Biochemist: The target is the phosphocarrier protein HPr: MKIRLNDSTDATEIVSIANRFKNCDIDAQFGRYVIDLKSILGVLSFGLPKDIDINIMGPEIDIEIFNKAIKKWRV

The starting design is an antibody Fv: VH: QVQLVQSGAEVKKPGASVKVSCKAFGYTFTSYTIHWVRQAPGQGLEWVGWINAGSGGTNYAQKFQGRVTMTRDTSISTAYMELSRLRSDDTAVYYCARALGLATPLDIWGQGTMVTVSS VL: DIQMTQSPSSVSASVGDRVTIACRASESITYPLNWYQQRPGKAPQLLIYAADSLQSGVPSRFSGSGSGTDFTLTINSLQPEDFATYYCQQNKTDPDTFGGGTKLEIK

Folding the sequences together gives this model.
């Protein structure tokens, strides 16, 4: 899924969301750079605003709920 | 069959403690969080807290902090909620319910345990 | 803490009717609004999770909608087994909080 994060408010919010999914691995990718979406420092290191690719691995129900939770940022 | 089976009804005097058990069947107990929710007679649902069955980590509603202790025994797939210094307004049905994690719903509920606190 | 306000507190309806139950959060929640049905003398049962996702085994006459602060549960073509109390719940942040409930009674 591709999303746009505009500023540090978006970064803080999406990191907070990601951290509720303890059973999932959630990666954010820009080009060759892959970081843990649960890391505020990782997300900020992209240099916002940025379009990033999100990859989530985990239980099917968690993936469904997570995708709804980040829908507002989807591009 | 996935289910949660709770211990039987309890009658207690003010100042006593109660410990309710919740035994899990048909799923991997340590992969889930167990929530405790109570319902006073004729009232709505009130969240008490959760315990992660795997890690043993807990979080309690502020109202119960200092009076509630949640534990589990992974060898028998059983969660416990102990409520101390009981008072009459603790009279309620206490439910356990499971969630896969913090972001997921309470998909399976126990049958409830009536705790009555009276003089 | 996020407060959940349900309305109405009770509703009378007939078999075959369409009923809508509202739930309002005291602050914006983005996804984690769940609906439960509680029949008299029984434990609650999950109906809807993540605002609009139907739990496995729940009849398609139940649906959820909404986002932000305003959410609805709709029951199309009421059946006799639908007369129960309905609760919304947020699980965006601890403590989880429930609405006050809506009792659905036969007219």
């Amino acid at each position: 899924m591709k999303i746009r994060l505009n500023d540090s408010t978006d970064a803080t919010e999406i990191v907070s969301i990601a951290n509720r999914f303890k059973n999932c691995d959630i990666d954010a990718q820009f080009g060759r750079y892959v970081i843990d979406l649960k890391s505020i420092l990782g997300v900020l290191s992209f240099g916002l605003p940025k379009d990033i690719d999100i990859n989530i691995m985990g239980p099917e129900i968690d993936i469904e709920i997570f995708n709804k939770a980040i829908k507002k940022w989807r591009v | 069959q996935v289910q949660l089976v709770q211990s039987g009804a309890e009658v207690k005097k003010p100042g006593a403690s109660v410990k309710v058990s919740c035994k899990a069947f048909g799923y991997t107990f340590t992969s889930y969080t167990i929530h405790w929710v109570r319902q006073a007679p004729g009232q709505g649902l009130e969240w008490v807290g959760w315990i992660n069955a795997g890690s043993g980590g807990t979080n309690y509603a502020q109202k119960f902090q200092g009076r509630v202790t949640m534990t589990r025994d992974t060898s028998i797939s059983t969660a416990y909620m102990e409520l101390s210094r009981l008072r009459s307004d603790d009279t309620a049905v206490y439910y356990c319910a499971r969630a896969l994690g913090l972001a997921t719903p309470l998909d399976i509920w126990g049958q409830g345990t009536m705790v009555t606190v009276s003089s | 803490d996020i407060q959940m306000t349900q309305s109405p507190s009770s509703v009378s309806a007939s078999v075959g009717d369409r009923v809508t139950i509202a739930c309002r959060a005291s602050e914006s929640i983005t996804y984690p609004l769940n609906w439960y049905q509680q029949r008299p003398g029984k434990a609650p049962q999950l109906l809807i999770y993540a605002a609009d996702s139907l739990q496995s085994g729940v009849p398609s006459r139940f649906s959820g909608s909404g986002s932000g602060t305003d959410f609805t549960l709709t029951i199309n073509s009421l059946q006799p087994e639908d007369f129960a109390t309905y609760y919304c719940q947020q699980n965006k942040t601890d403590p989880d909080t429930f609405g006050g409930g809506t009792k659905l009674e036969i007219k």

How does it sit on the target?

Structural biologist: Every structure and outcome here is a computed prediction, untested by experiment. Residues are numbered sequentially along each chain, not by an antibody scheme.

Heavy-chain CDR3 spans two stretches of HPr. Its Leu100, Leu102 and Ala103 meet the target's Asn23, Arg20 and Phe21, respectively, while its Thr104 and Pro105 rest against the target helix carrying Ile61. Light-chain Tyr31 and Tyr49 lie along that same helix, and light-chain Ala50, Asp52 and Ser53 gather around target Lys68. Light-chain Asn91 and Lys92 add backbone hydrogen bonds with target Arg20.

Biochemist: That is our working design, then. How does heavy-chain L100P with light-chain D52S stack up against it?

Structural biologist: Far behind in predicted binding, so we keep the start. Heavy-chain Leu100 has a backbone hydrogen bond with target Asn23, and light-chain Asp52 a salt bridge with target Lys68. Proline constrains the backbone and serine lacks the charge, so either could be responsible, but the variant cannot be placed reliably.

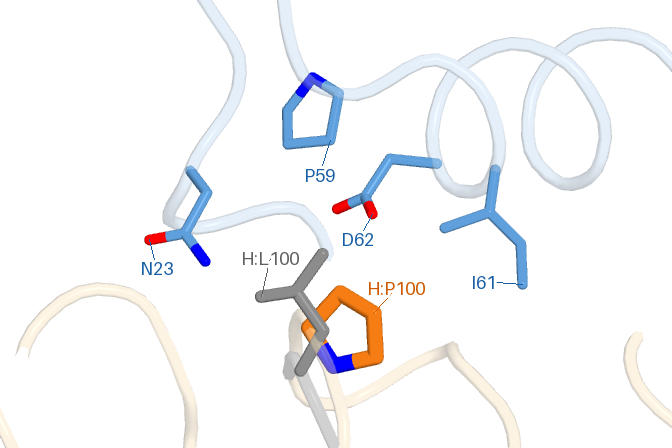
Heavy-chain L100P near target Asn23, Pro59, Ile61 and Asp62, with the old side chain gray, the new one orange and target residues blue. Here and below, any dashes link polar atoms that lie close in one sampled model; the discussion ignores those that don't recur across predictions.

Biochemist: Would light-chain Y49L with K92H bind less or more avidly?

Structural biologist: Much less avidly, by prediction, and with no dependable pose. Light-chain Tyr49, a framework residue, lies against target Ile61, Glu64 and Ile65 and hydrogen-bonds to that glutamate. Leucine has neither ring nor hydroxyl, which may matter, though replacing light-chain Lys92 beside target Arg20 could contribute.

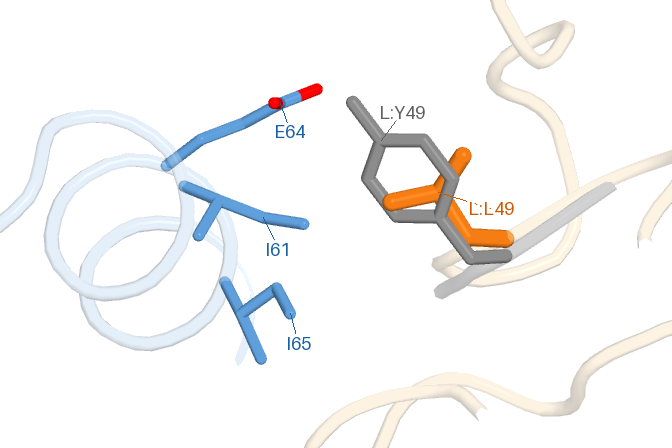
Light-chain Y49L, laid onto the earlier design's pose, beside target Ile61, Glu64 and Ile65.

Biochemist: Tell me plainly whether light-chain D96L helps or harms binding.

Structural biologist: It helps greatly in the prediction, and joins the working design. The aspartate has no steady target contact, and the leucine only grazes target Arg20, while heavy-chain Leu102 gains packing against target Lys22. Those contacts hardly explain so large a gain. Perhaps it helps to remove a charge that is costly to shield from water.

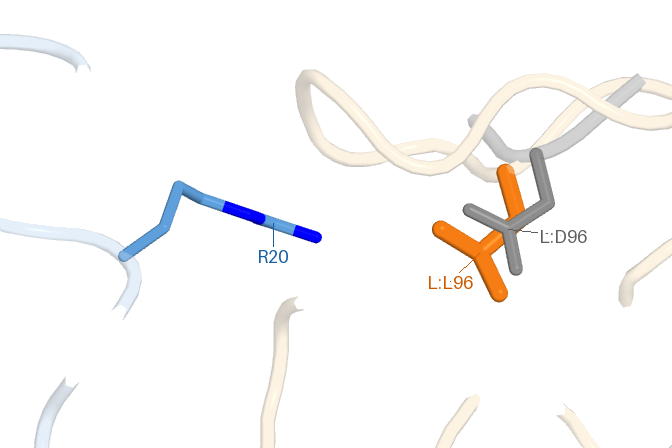
Light-chain D96L with target Arg20.

Biochemist: How does heavy-chain L100N with L102E compare with this new working design?

Structural biologist: Its computed binding falls far behind. Heavy-chain Asn100 hydrogen-bonds to target Asn23 and Asp62, and heavy-chain Glu102 forms a salt bridge with target Lys22. But the leucines' packing on target Pro59, Arg20 and Lys22 goes, and heavy-chain Thr104 leaves target Ile61. The new polar bonds apparently cannot repay the lost nonpolar contact.

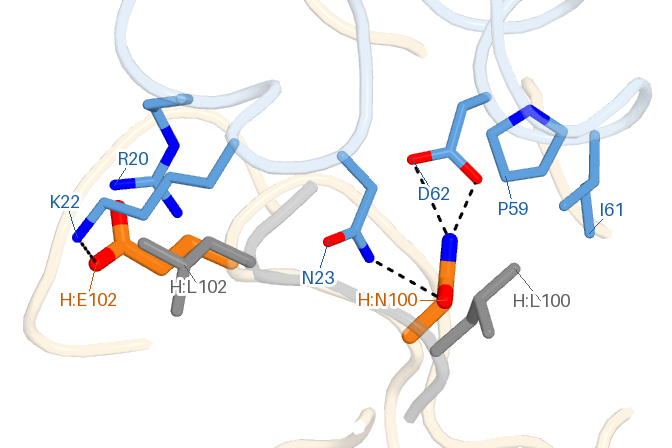
Heavy-chain L100N and L102E among target Arg20, Lys22, Asn23, Pro59 and Asp62.

Biochemist: Does light-chain Y49G bind less or more avidly?

Structural biologist: Far less avidly, as modelled, and no trustworthy pose emerges. Glycine removes the whole side chain that covers target Ile61, Glu64 and Ile65. Because this mutation comes alone, it shows that the prediction depends on that tyrosine.

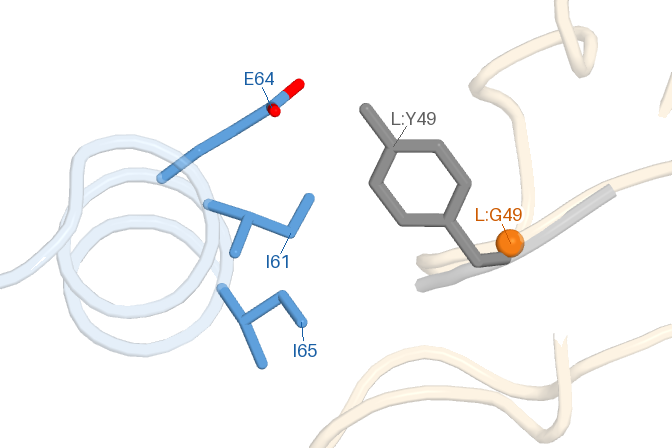
Light-chain Y49G beside target Ile61, Glu64 and Ile65.

Biochemist: Does light-chain Y49P with A50W help or harm?

Structural biologist: It harms predicted binding severely, leaving the placement uncertain. The tyrosine is lost again, and tryptophan may crowd the spot where the small alanine meets target Lys68. This round cannot separate the two.

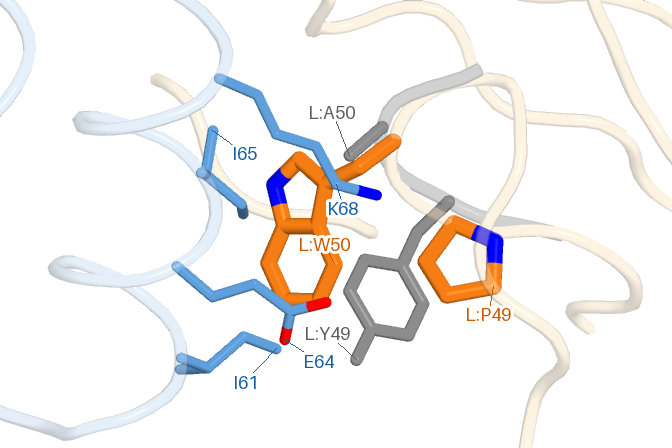
Light-chain Y49P and A50W, laid onto the earlier design's pose, with target Ile61, Glu64, Ile65 and Lys68.

Biochemist: Where does light-chain D94F with L96F stand against the working design?

Structural biologist: Far behind on expected binding, without a reliable pose. In the working design, light-chain Asp94 forms a salt bridge with target Arg20, which light-chain Leu96 brushes. Two phenylalanines remove that charge pairing and may be too bulky here.

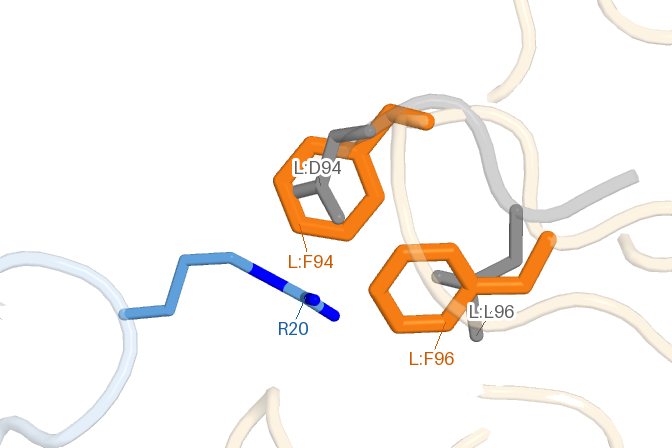
Light-chain D94F and L96F with target Arg20.

Biochemist: Is heavy-chain L102M with light-chain T30D a less or more avid binder?

Structural biologist: Much less avid, the prediction says. Methionine keeps the leucine's contacts. Light-chain Thr30 rests on target Ile17, whereas the aspartate gives that up and sits near the like charge of target Glu13, despite gaining a salt bridge with target Lys72. Repulsion is a plausible cause, but heavy-chain Thr104 also loses target Ile61, and the methionine is not cleared.

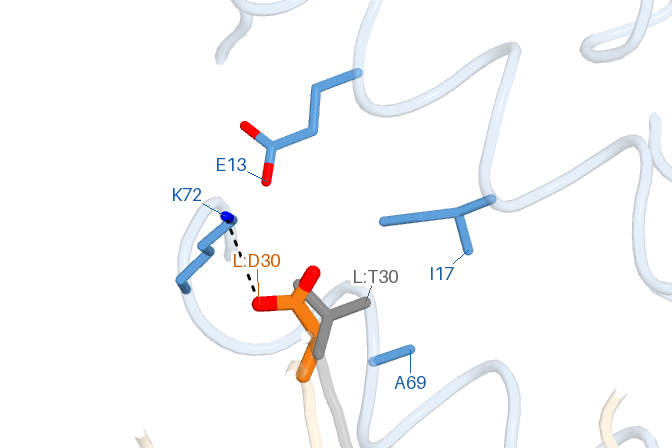
Light-chain T30D among target Glu13, Ile17, Ala69 and Lys72.

Biochemist: Tell me whether heavy-chain T104S with light-chain Y31F helps or harms.

Structural biologist: It harms modelled binding, so neither is kept. Serine trades the threonine's packing on target Ile61 and Ile65 for a hydrogen bond to target Asp62. Phenylalanine retains the tyrosine's contact with target Ala69 and adds target Lys68. I suspect the missing threonine methyl, though it is not tested alone.

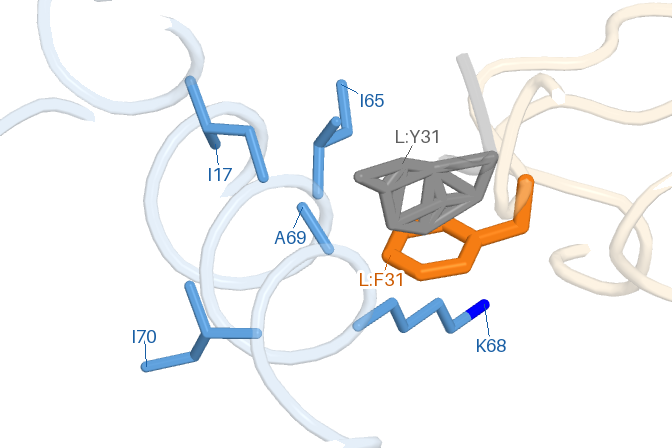
Light-chain Y31F near target Ile17, Ile65, Lys68 and Ala69.

Biochemist: How does heavy-chain L100V with light-chain Y31V stack up?

Structural biologist: Ahead in predicted binding, and both are carried forward. Heavy-chain Val100 keeps the contacts with target Asn23 and Pro59 and also reaches target Ile61. Light-chain Val31 only skims target Arg20, Phe21, Ile65 and Ala69, where tyrosine packs on that alanine. Heavy-chain Thr104 gains target Asp62, while heavy-chain Pro105 loses target Ile61. The smaller side chains may let the loops settle differently, but neither earns the credit alone.

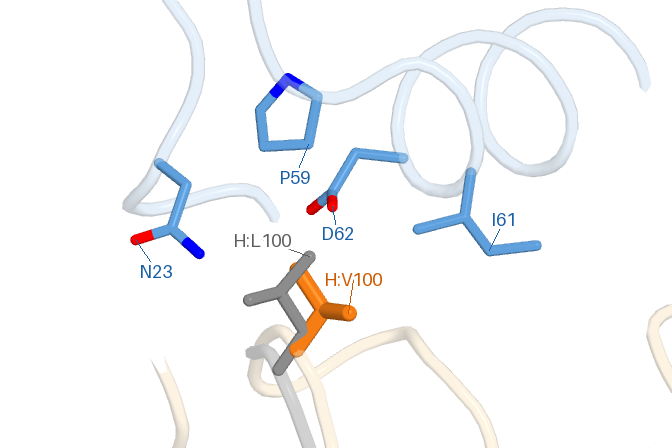
Heavy-chain L100V near target Asn23, Pro59, Ile61 and Asp62.

Biochemist: From there, would heavy-chain L102G with light-chain D94E bind less or more avidly?

Structural biologist: Far less avidly, by computation. Both loosen the hold on target Arg20. Glycine keeps the backbone hydrogen bond but loses the leucine's packing, and glutamate makes only glancing contact where aspartate makes a salt bridge. Keeping the charge seems insufficient when the reach changes.

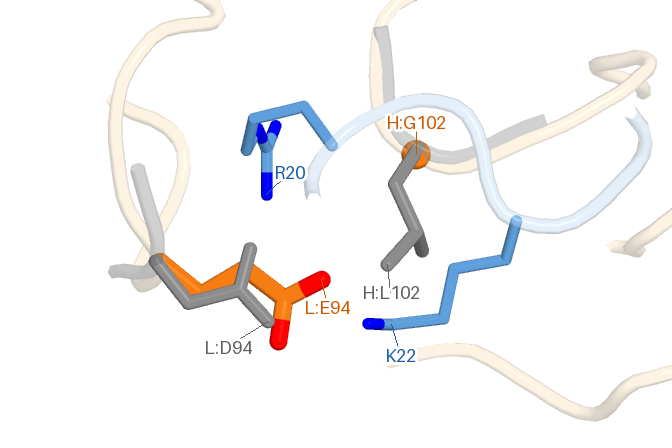
Heavy-chain L102G and light-chain D94E with target Arg20 and Lys22.

Biochemist: Does light-chain T30I with Y49A help or harm?

Structural biologist: It is predicted to harm binding greatly, and the pose is unresolved. The threonine touches target Glu13 and Ile17, but I cannot say what isoleucine does there. Losing the tyrosine's ring could suffice, judging by the glycine variant.

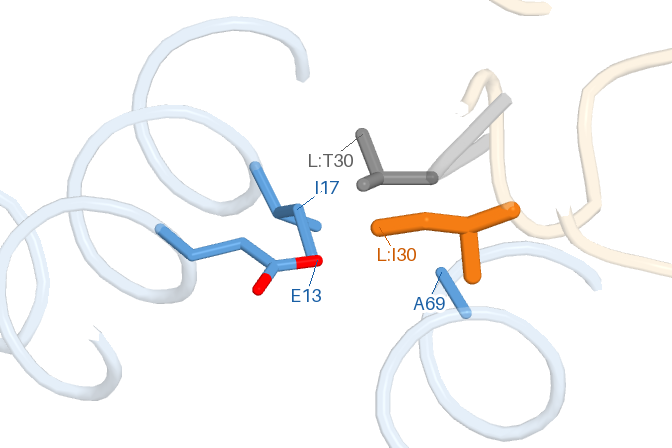
Light-chain T30I, laid onto the earlier design's pose, near target Glu13, Ile17 and Ala69.

Biochemist: How does heavy-chain L102M with light-chain K92N fare against the working design?

Structural biologist: Behind it on computed binding. Both positions keep their backbone hydrogen bonds with target Arg20, and methionine preserves the packing there while adding target Lys22. Light-chain Thr30 loses touch with target Glu13, but the contacts offer no clear explanation.

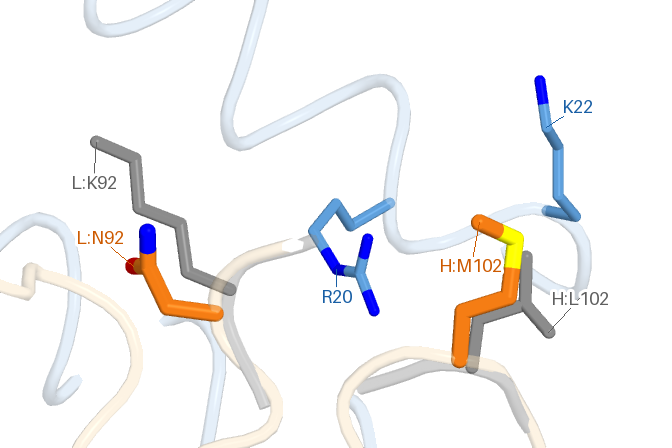
Heavy-chain L102M and light-chain K92N with target Arg20 and Lys22.

Biochemist: And heavy-chain L102M with light-chain L96Y, less or more avid?

Structural biologist: Much less avid, as predicted. This time methionine packs against target Lys22 instead of Arg20. Tyrosine, like the leucine it replaces, scarcely meets that arginine, yet light-chain Asp94 loses its salt bridge to it, and light-chain Thr30 parts from target Glu13 and Ile17. The larger ring may disturb the surrounding loops.

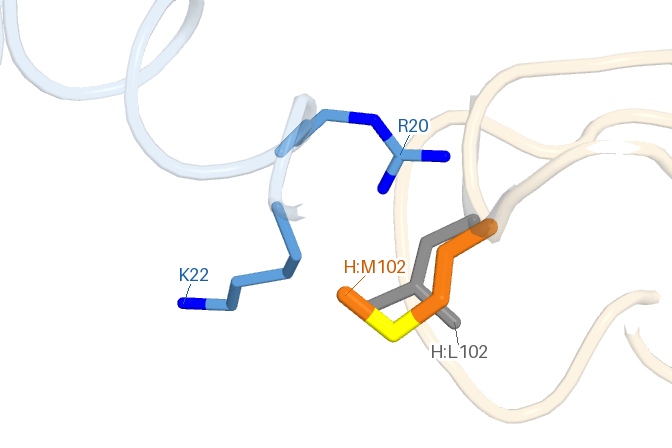
Heavy-chain L102M beside target Arg20 and Lys22.

Biochemist: Plainly, does heavy-chain L102I with T104F help or harm?

Structural biologist: It harms expected binding badly, and the complex cannot be modelled with confidence. The threonine fits against target Ile61, Asp62 and Ile65, where phenylalanine may lack room. Isoleucine, branching nearer the backbone, could also upset the leucine's fit on target Arg20.

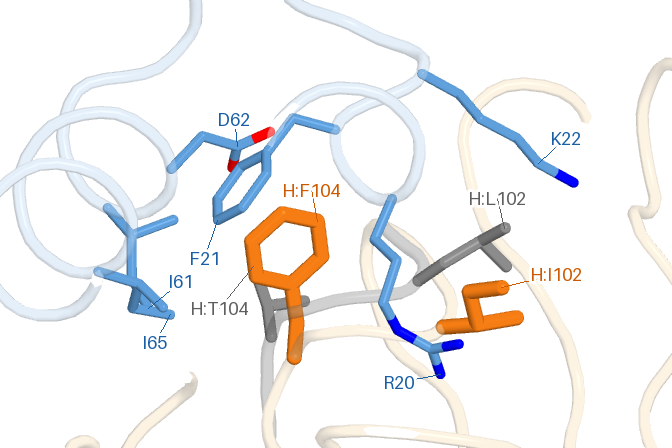
Heavy-chain L102I and T104F among target Arg20, Phe21, Lys22, Ile61, Asp62 and Ile65.

Biochemist: How does heavy-chain G57D with light-chain P32F measure up?

Structural biologist: Ahead on predicted binding, so both enter the working design. Light-chain Pro32 only brushes target Ile65, Lys68 and Ala69, whereas phenylalanine settles against target Ile17, Phe21, Ile65 and Ala69. Light-chain Thr30 shifts from target Glu13 and Ile17 to Ala69, and light-chain Val31 gains target Lys68 and Ala69. Heavy-chain position 57 has no steady target contact either way. Covering the hydrophobic patch is therefore the likelier cause, though no variant isolates it.

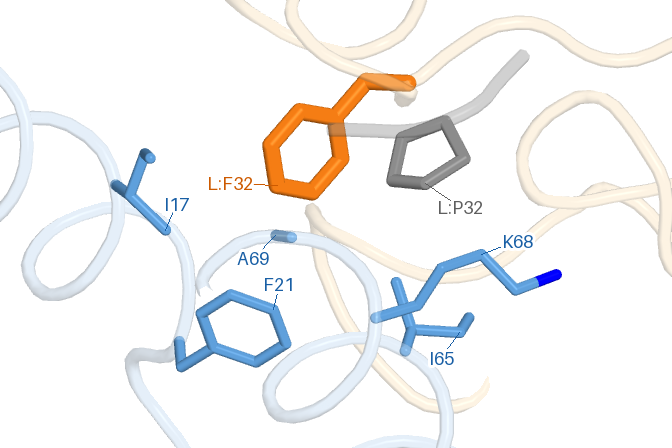
Light-chain P32F among target Ile17, Phe21, Ile65, Lys68 and Ala69.

Biochemist: Does heavy-chain V100K bind less or more avidly?

Structural biologist: About equally avidly in the prediction, so valine stays. Lysine loses the backbone hydrogen bond with target Asn23 but still lies against target Pro59 and Ile61, presumably using the hydrocarbon part of its side chain.

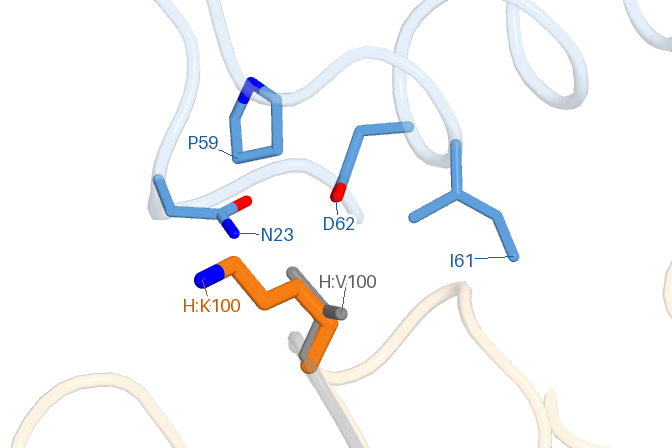
Heavy-chain V100K near target Asn23, Pro59, Ile61 and Asp62.

Biochemist: Which design comes out best overall?

Structural biologist: The one carrying heavy-chain G57D and L100V with light-chain Y31V, P32F and D96L: VH: QVQLVQSGAEVKKPGASVKVSCKAFGYTFTSYTIHWVRQAPGQGLEWVGWINAGSGDTNYAQKFQGRVTMTRDTSISTAYMELSRLRSDDTAVYYCARAVGLATPLDIWGQGTMVTVSS VL: DIQMTQSPSSVSASVGDRVTIACRASESITVFLNWYQQRPGKAPQLLIYAADSLQSGVPSRFSGSGSGTDFTLTINSLQPEDFATYYCQQNKTDPLTFGGGTKLEIK

It is predicted to bind far better than the start, with a confidently modelled interface.

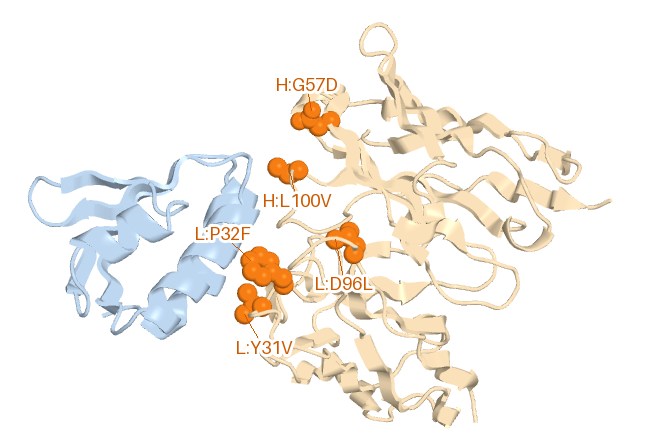
The whole final complex, with the target pale blue, the binder pale orange and side chains that differ from the start as orange spheres.

Biochemist: What does this target want from a binder?

Structural biologist: The predictions favor nonpolar cover for its helices, edged with well-placed polar bonds. Light-chain Tyr49 lies over target Ile61, Glu64 and Ile65, light-chain Phe32 covers the patch around target Ile17 and Phe21, and light-chain Ala50, Asp52 and Ser53 hold target Lys68. On the heavy chain, they favor a compact threonine at 104 and a side chain at 100 that packs on target Pro59 and Ile61, as valine and lysine both do. Around target Arg20, they favor heavy-chain Leu102 for packing, light-chain Asp94 for the salt bridge, and leucine over aspartate at light-chain 96.

They disfavor replacing light-chain Tyr49. With less certainty, since those mutations come in pairs, they also disfavor replacing heavy-chain Leu102, trading packing for polar bonds, placing an acid near target Glu13, and putting bulky rings at heavy-chain 104 or light-chain 50, 94 and 96.